Our target is the Tubby C-terminal domain-containing protein from the Terrabacteria group.

Here is the target sequence: MKTFTYTQPVAIESTEVIHVLNGAGEVSSTVQRIYTNGLKKAFDRTMDYRYFVRFDASDVDGQPLFTCKKMSRRGRVHFRGKDFVTGKDYMIAYDGWQIMIPDLIITDGEQKITLNKEMEDWSVFLLNEQPIARWQAVFRDTYFDITLQIEETSPIQQEAFFIAIGQAVLFVGA

And here is the starting minibinder: HPLILTPMERELSEMALIFFRTVLPGEDASMESVARMVLNMSEDDKEDAYQPLKDFAEMFREKARRQ

In silico complex, binder last:
Amino acid sequence: MKTFTYTQPVAIESTEVIHVLNGAGEVSSTVQRIYTNGLKKAFDRTMDYRYFVRFDASDVDGQPLFTCKKMSRRGRVHFRGKDFVTGKDYMIAYDGWQIMIPDLIITDGEQKITLNKEMEDWSVFLLNEQPIARWQAVFRDTYFDITLQIEETSPIQQEAFFIAIGQAVLFVGA
Amino acid sequence: HPLILTPMERELSEMALIFFRTVLPGEDASMESVARMVLNMSEDDKEDAYQPLKDFAEMFREKARRQ
Repeated sequence: MKTFTYTQPVAIESTEVIHVLNGAGEVSSTVQRIYTNGLKKAFDRTMDYRYFVRFDASDVDGQPLFTCKKMSRRGRVHFRGKDFVTGKDYMIAYDGWQIMIPDLIITDGEQKITLNKEMEDWSVFLLNEQPIARWQAVFRDTYFDITLQIEETSPIQQEAFFIAIGQAVLFVGA
Repeated sequence: HPLILTPMERELSEMALIFFRTVLPGEDASMESVARMVLNMSEDDKEDAYQPLKDFAEMFREKARRQ
């Protein structure tokens, strides 16, 4: 199992570059909340910073790895993902009507990953009902300690996929 | 230099000006400053911002009619 850790400021609107550490304690990637325009950020201030949600993950050389963006729609909220290495596009959507903690479906049109969202425990990514990764945020007063673990059997081993989705869907979505 | 706006960019700028003057009056927004923001937006940014600013502007106009 591969383990990745990073620290997220309690301020969800923070656009600071977050350095993601691998199991050896080395920076393996970065993730950052992106506002492409000051007008979008100004509006988002009145929407509790949850209307315009985009996270970009990059490698240590700054090359894009993955992006996850909230698509604002009436009724059900959904997200789009783009993997810059494989070229795959993803749709992330809530699975049915759930009042408190909805599960999500992540799909590229061929495979379907279920995301079991949890608030105070591990959120789990499932492929064919098998765990492939899990994500947890632990509150530390002024920041969150976030841990991602990827199963060695997962067909997705790029941490950027899980981290960008985790930030957009699990952290801000929380 | 004069700012040249498409009809969509003009509408977006007018709605954004309503938003700034109503919600963020301390910013001292002007039509020029808002139009400059809009001209710096990509087409995707403009599409993203259009509906929420339109909804806000309609809510503001409805409130003004009922006062």

Every structure and binding effect we discuss is computed rather than measured.

## D48L

We begin with D48L. The binder's D48, in helix 3, forms salt bridges with the target's K40 and K69 and rests against its F52. Applied to the starting design, D48L is predicted to disfavor binding. No reliable bound arrangement emerges, but leucine has no charge to offer those lysines, which may explain the loss.

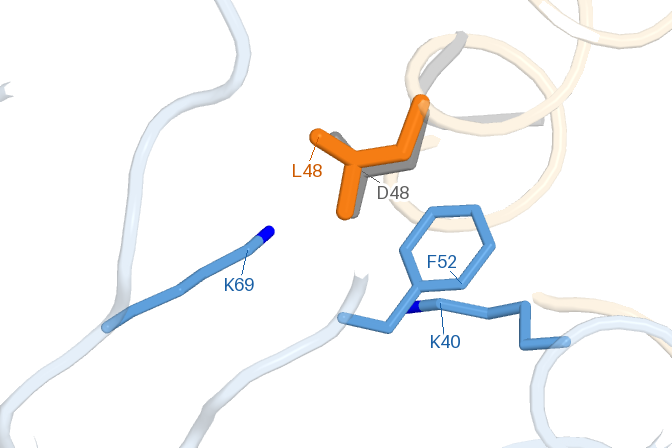
D48L is laid onto the earlier design's pose, with the old side chain gray, the new one orange, and target residues K40, F52 and K69 blue. Each close-up shows one of several predicted models, with close polar atoms joined by dashes; the discussion ignores those that don't recur across predictions.

## P52I

Along the same helix, P52I replaces a proline that lies against the target's F43 and Y51. Here is the call: predicted binding is down. The isoleucine's contacts are uncertain; perhaps the compact proline ring fits these aromatics better.

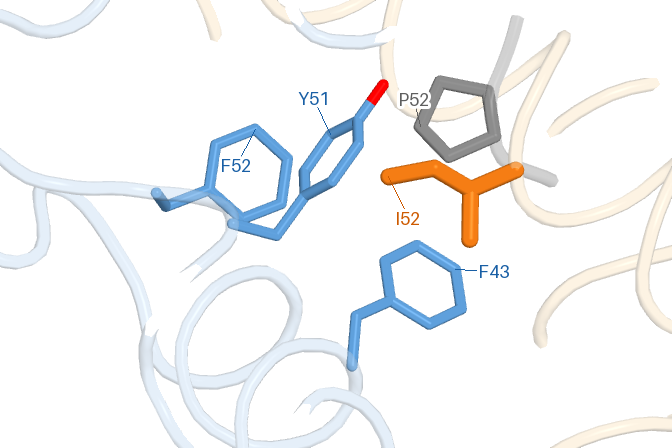
P52I is shown with target residues F43, Y51 and F52.

## D45T

Also in helix 3, D45T replaces an aspartate that hydrogen-bonds to the target's T36 and pairs with its K40. This variant is expected to bind less tightly than the best design so far. Its placement is unclear, though neutral threonine cannot keep the salt bridge, a likely cost.

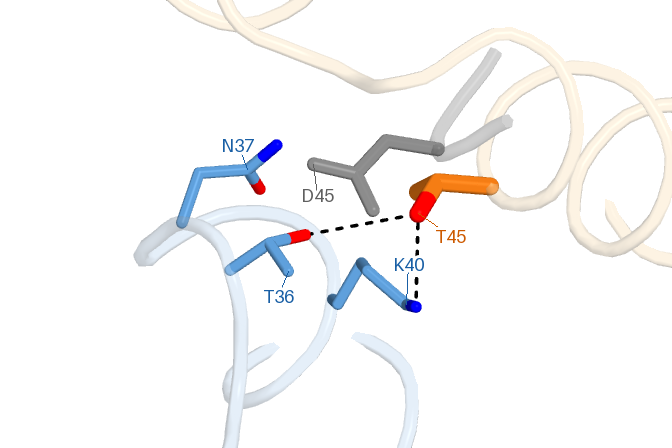
D45T appears beside target residues T36, N37 and K40.

## P52D

P52D puts an acid where the binder's proline meets the target's F43 and Y51. With it, computed binding comes out weaker. We have no dependable structure, but a charge is probably unwelcome against these rings.

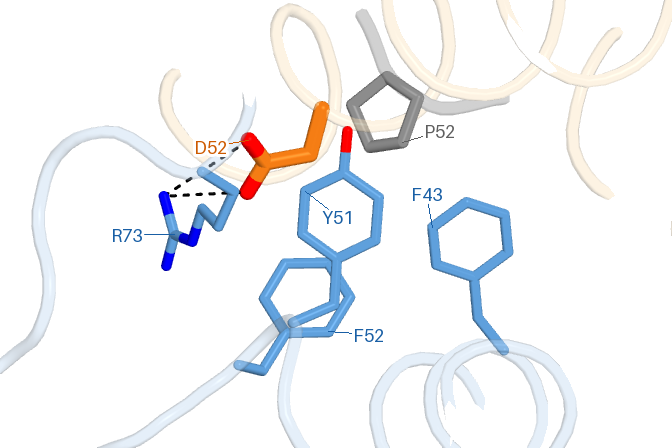
Here is P52D with target residues F43, Y51, F52 and R73.

## D48W

D48W swaps the binder aspartate paired with the target's K40 and K69 for tryptophan. The replacement is predicted to disfavor binding. Where the ring settles is uncertain, but as with leucine, hydrophobic bulk seems a poor substitute for charge.

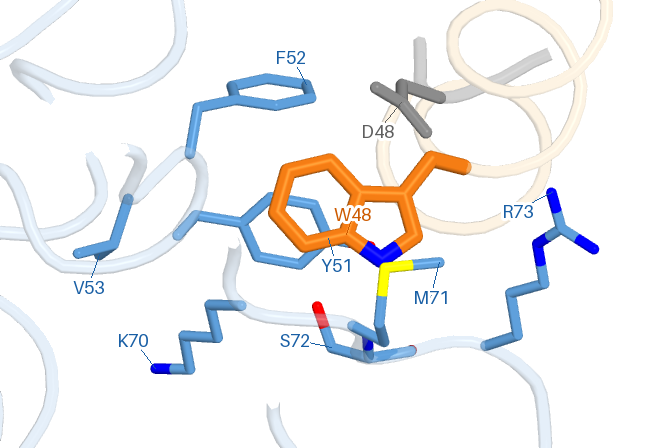
D48W is drawn among target residues including Y51, F52 and R73.

## M41H

M41H changes a binder loop methionine that touches the target's N37 and L39. The call is that modelled binding goes down. The complex is too uncertain to read, though histidine may be too rigid and polar to sit well against that leucine.

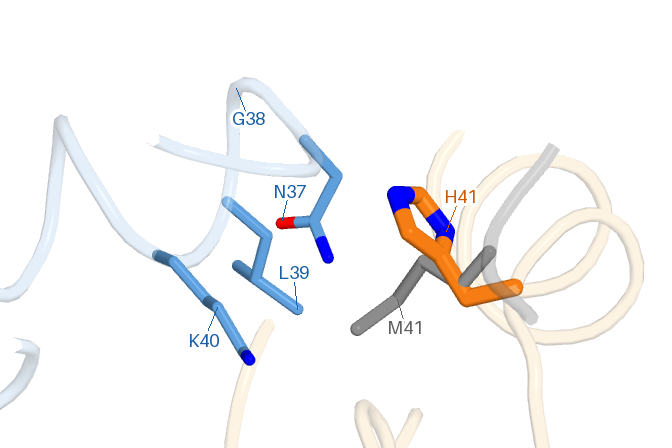
M41H is shown with target residues N37, G38, L39 and K40.

## L24Y

L24Y sits in the loop after helix 1, where the binder's leucine only grazes the target's A42 and R45. This variant is predicted to bind more tightly than the start, and becomes the best design so far. Tyrosine lies against both residues and hydrogen-bonds to the backbone of A42. Its longer reach and polar tip probably account for the gain.

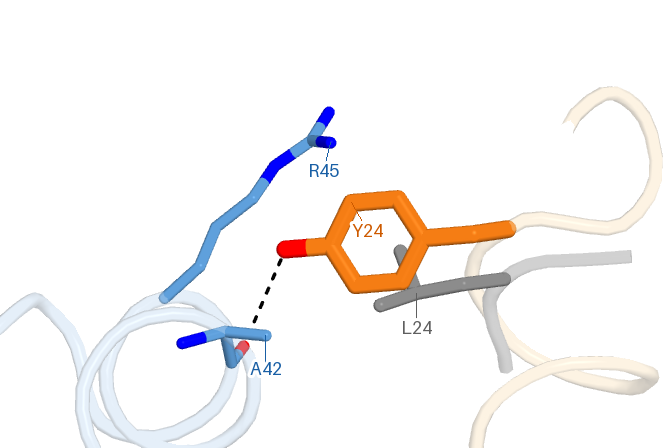
L24Y appears beside target residues A42 and R45.

## A49R

Back in helix 3, A49R replaces an alanine that just brushes the target's F52. With arginine, computed binding comes out far weaker than for the best design so far. No trustworthy pose results; a long, positive side chain may crowd the site and repel the target's K40.

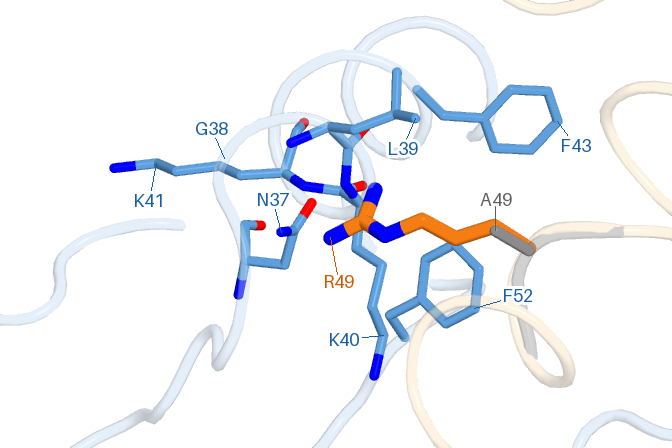
A49R is laid onto the earlier design's pose, among target residues including L39, K40, F43 and F52.

## A49L

A49L replaces that same alanine, scarcely in reach of the target's F52, with leucine. Applied to the best design so far, it strongly favors predicted binding, so we carry it forward with L24Y. Leucine nestles against the target's L39, K40 and F52, and the binder's F19 gains contact with L39 too. It seems to fill a largely hydrophobic space that alanine leaves open.

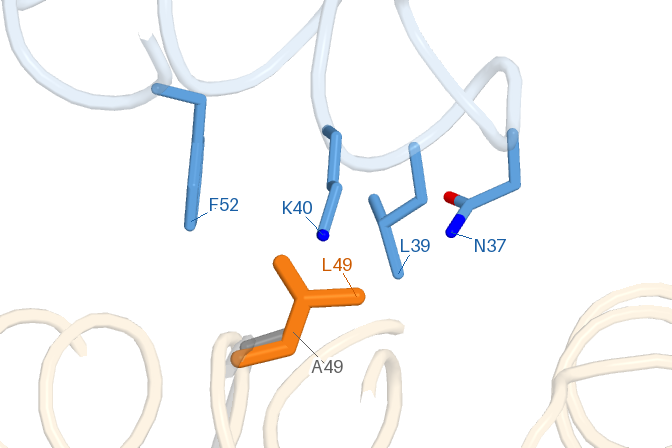
Here is A49L with target residues N37, L39, K40 and F52.

## D45G

D45G removes a binder side chain that now hydrogen-bonds to the target's T36 and N37 and forms a salt bridge with its K40. Here is the call: predicted binding is sharply down. The variant cannot be placed reliably. Glycine gives up those side-chain interactions and may also loosen helix 3.

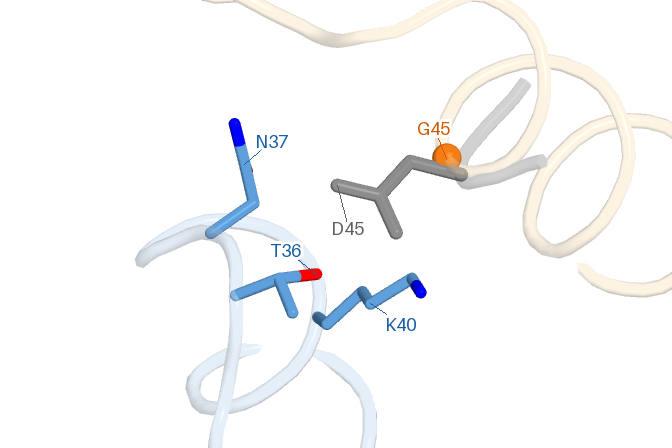
D45G is shown with target residues T36, N37 and K40.

## D45A

D45A puts alanine in place of the same aspartate, the partner of the target's T36, N37 and K40. The modelled complex holds together far less tightly than that of the best design so far. Alanine hardly reaches those residues. Since it suits helices well, the missing polar interactions are the likelier problem, as they may be for threonine and glycine.

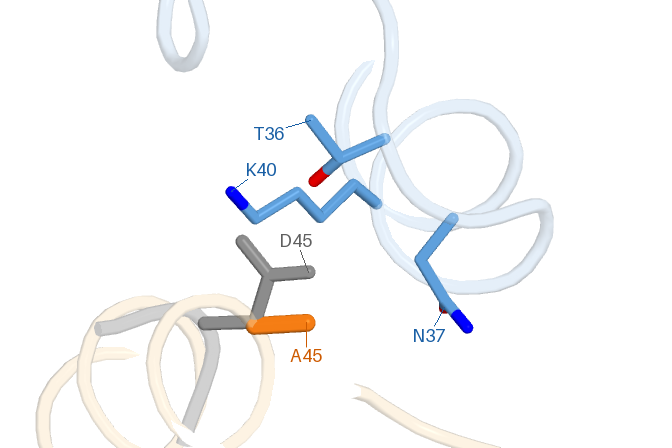
D45A appears beside target residues T36, N37 and K40.

## F20L

Over in helix 1, F20L replaces a phenylalanine resting on the target's L39 and A42. With leucine, computed binding comes out stronger, and F20L joins the replacements we keep. Leucine retains only the L39 contact, so the contacts alone do not explain the gain.

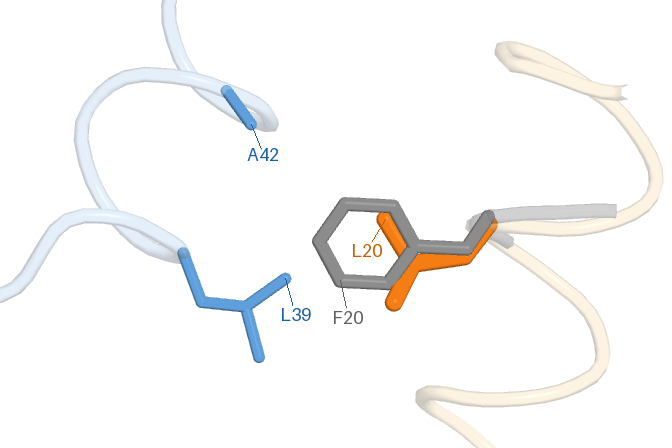
Here is F20L with target residues L39 and A42.

## L49F

L49F enlarges the binder leucine that sits against the target's L39, K40 and F52. Applied to the best design so far, it is predicted to disfavor binding heavily. Phenylalanine keeps those contacts and adds the target's F43, but the binder's F19 and M37 both lose touch with L39. The ring may be too large, wedging its neighbours away.

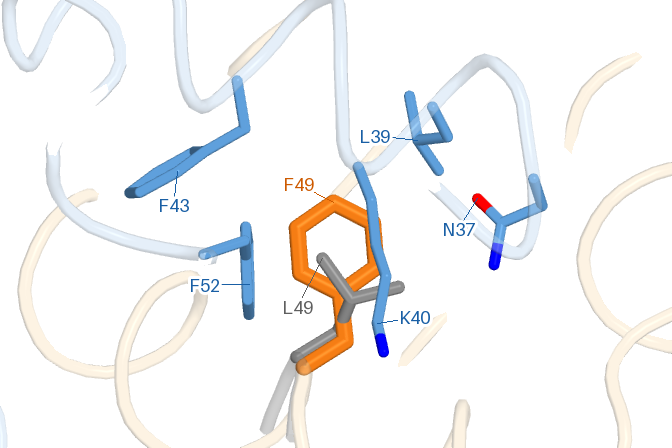
L49F is drawn with target residues N37, L39, K40, F43 and F52.

## F19I

F19I replaces a ring in the binder's first helix that spans the target's L39, A42, F43 and T46. The call is that modelled binding is down. Isoleucine reaches only F43. Although the binder's A16, V23 and L53 pick up contacts, its Y24 loses the hydrogen bond to A42, and its D48 loses a salt bridge to the target's R73. The broad ring probably helps seat the whole binder.

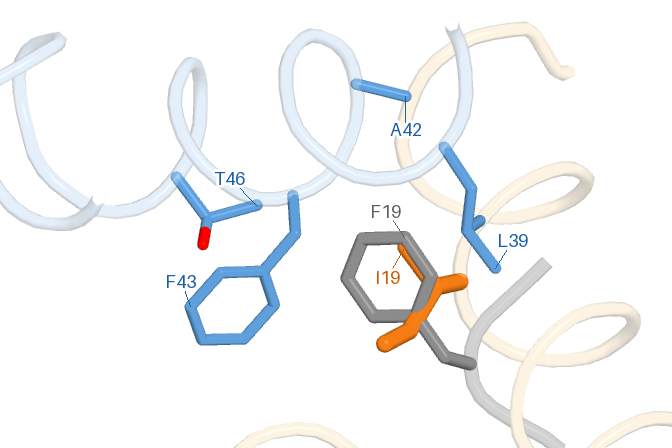
F19I is shown with target residues L39, A42, F43 and T46.

## P52V

P52V puts valine in place of the binder proline beside the target's F43 and Y51. This variant is expected to bind far less tightly than the best design so far. Valine touches both rings and the target's F52, yet the binder's F19 and M37 come off the target's L39, and the binder's L53 comes off F43. Taken with isoleucine and aspartate, this suggests that proline's particular shape helps its neighbours fit.

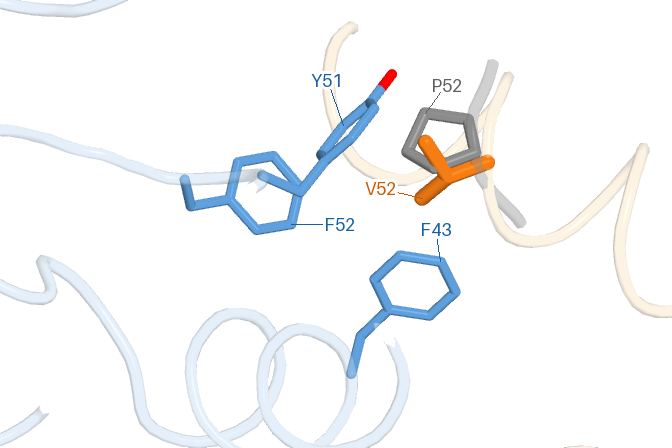
P52V appears beside target residues F43, Y51 and F52.

## D48T

D48T replaces the binder aspartate that now pairs with the target's K40, K69 and R73 and leans on its F52. With threonine, predicted binding comes out far weaker. The salt bridges vanish, and threonine merely skims the target's Y51 and F52. Lost negative charge is again the likely cause, since this small polar residue falls short as leucine and tryptophan do.

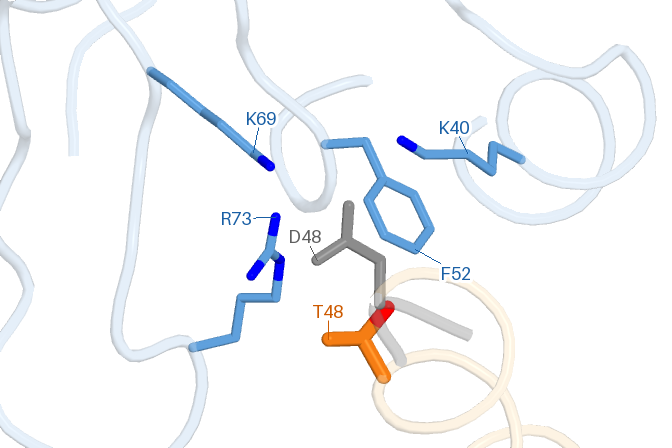
Here is D48T with target residues K40, F52, K69 and R73.

## S30D

S30D changes a binder loop serine that has no lasting contact with the target. Applied to the best design so far, it is predicted to be roughly binding-neutral, and we keep serine. Aspartate makes no consistent contact either, which probably explains the indifference. Elsewhere, the binder's Q51 meets the target's R74, while the binder's D48 loses its bridge to the target's R73.

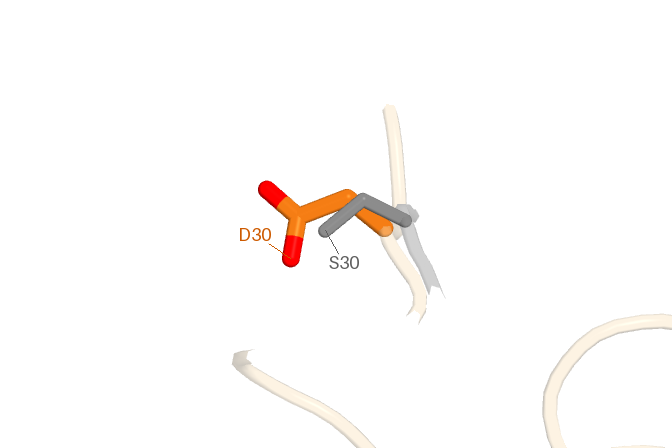
S30D is shown with no target residue close enough to draw.

## What this target wants

The best design overall is F20L+L24Y+A49L, predicted to bind far more strongly than the start.

Here is its sequence: HPLILTPMERELSEMALIFLRTVYPGEDASMESVARMVLNMSEDDKEDLYQPLKDFAEMFREKARRQ

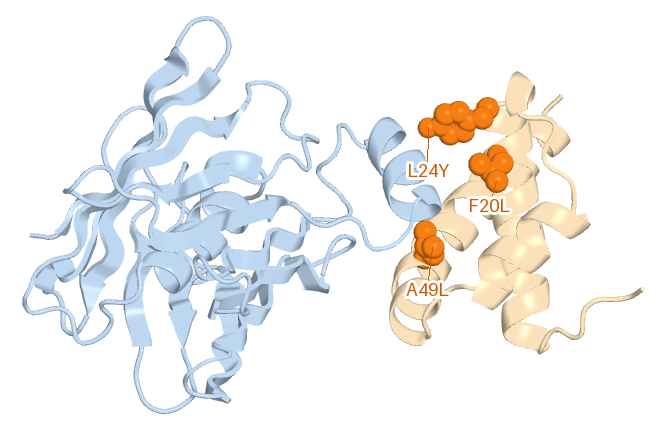
The whole final complex shows the target in pale blue and the binder in pale orange, with the side chains from F20L+L24Y+A49L as orange spheres.

The predictions favor a fitted hydrophobic surface over the target's L39, A42, F43, T46 and F52. On the binder, that means a broad aromatic ring at 19 and leucines at 20 and 49, supported by V23, M37 and L53. They also favor methionine at 41, proline at 52 against the target's F43 and Y51, and tyrosine at 24, able to hydrogen-bond to the backbone of the target's A42.

Beside that surface, they favor aspartates at binder positions 45 and 48, the first engaging the target's T36 and K40, the second its K40, K69 and R73.

For predicted binding, avoid neutralizing either aspartate, exchanging the proline, or using isoleucine at 19 or histidine at 41. At 49, match both size and chemistry: alanine seems too small, phenylalanine too bulky, and arginine ill-suited in length or charge. An added contact can cost the binder others nearby, so judge each replacement across the whole interface.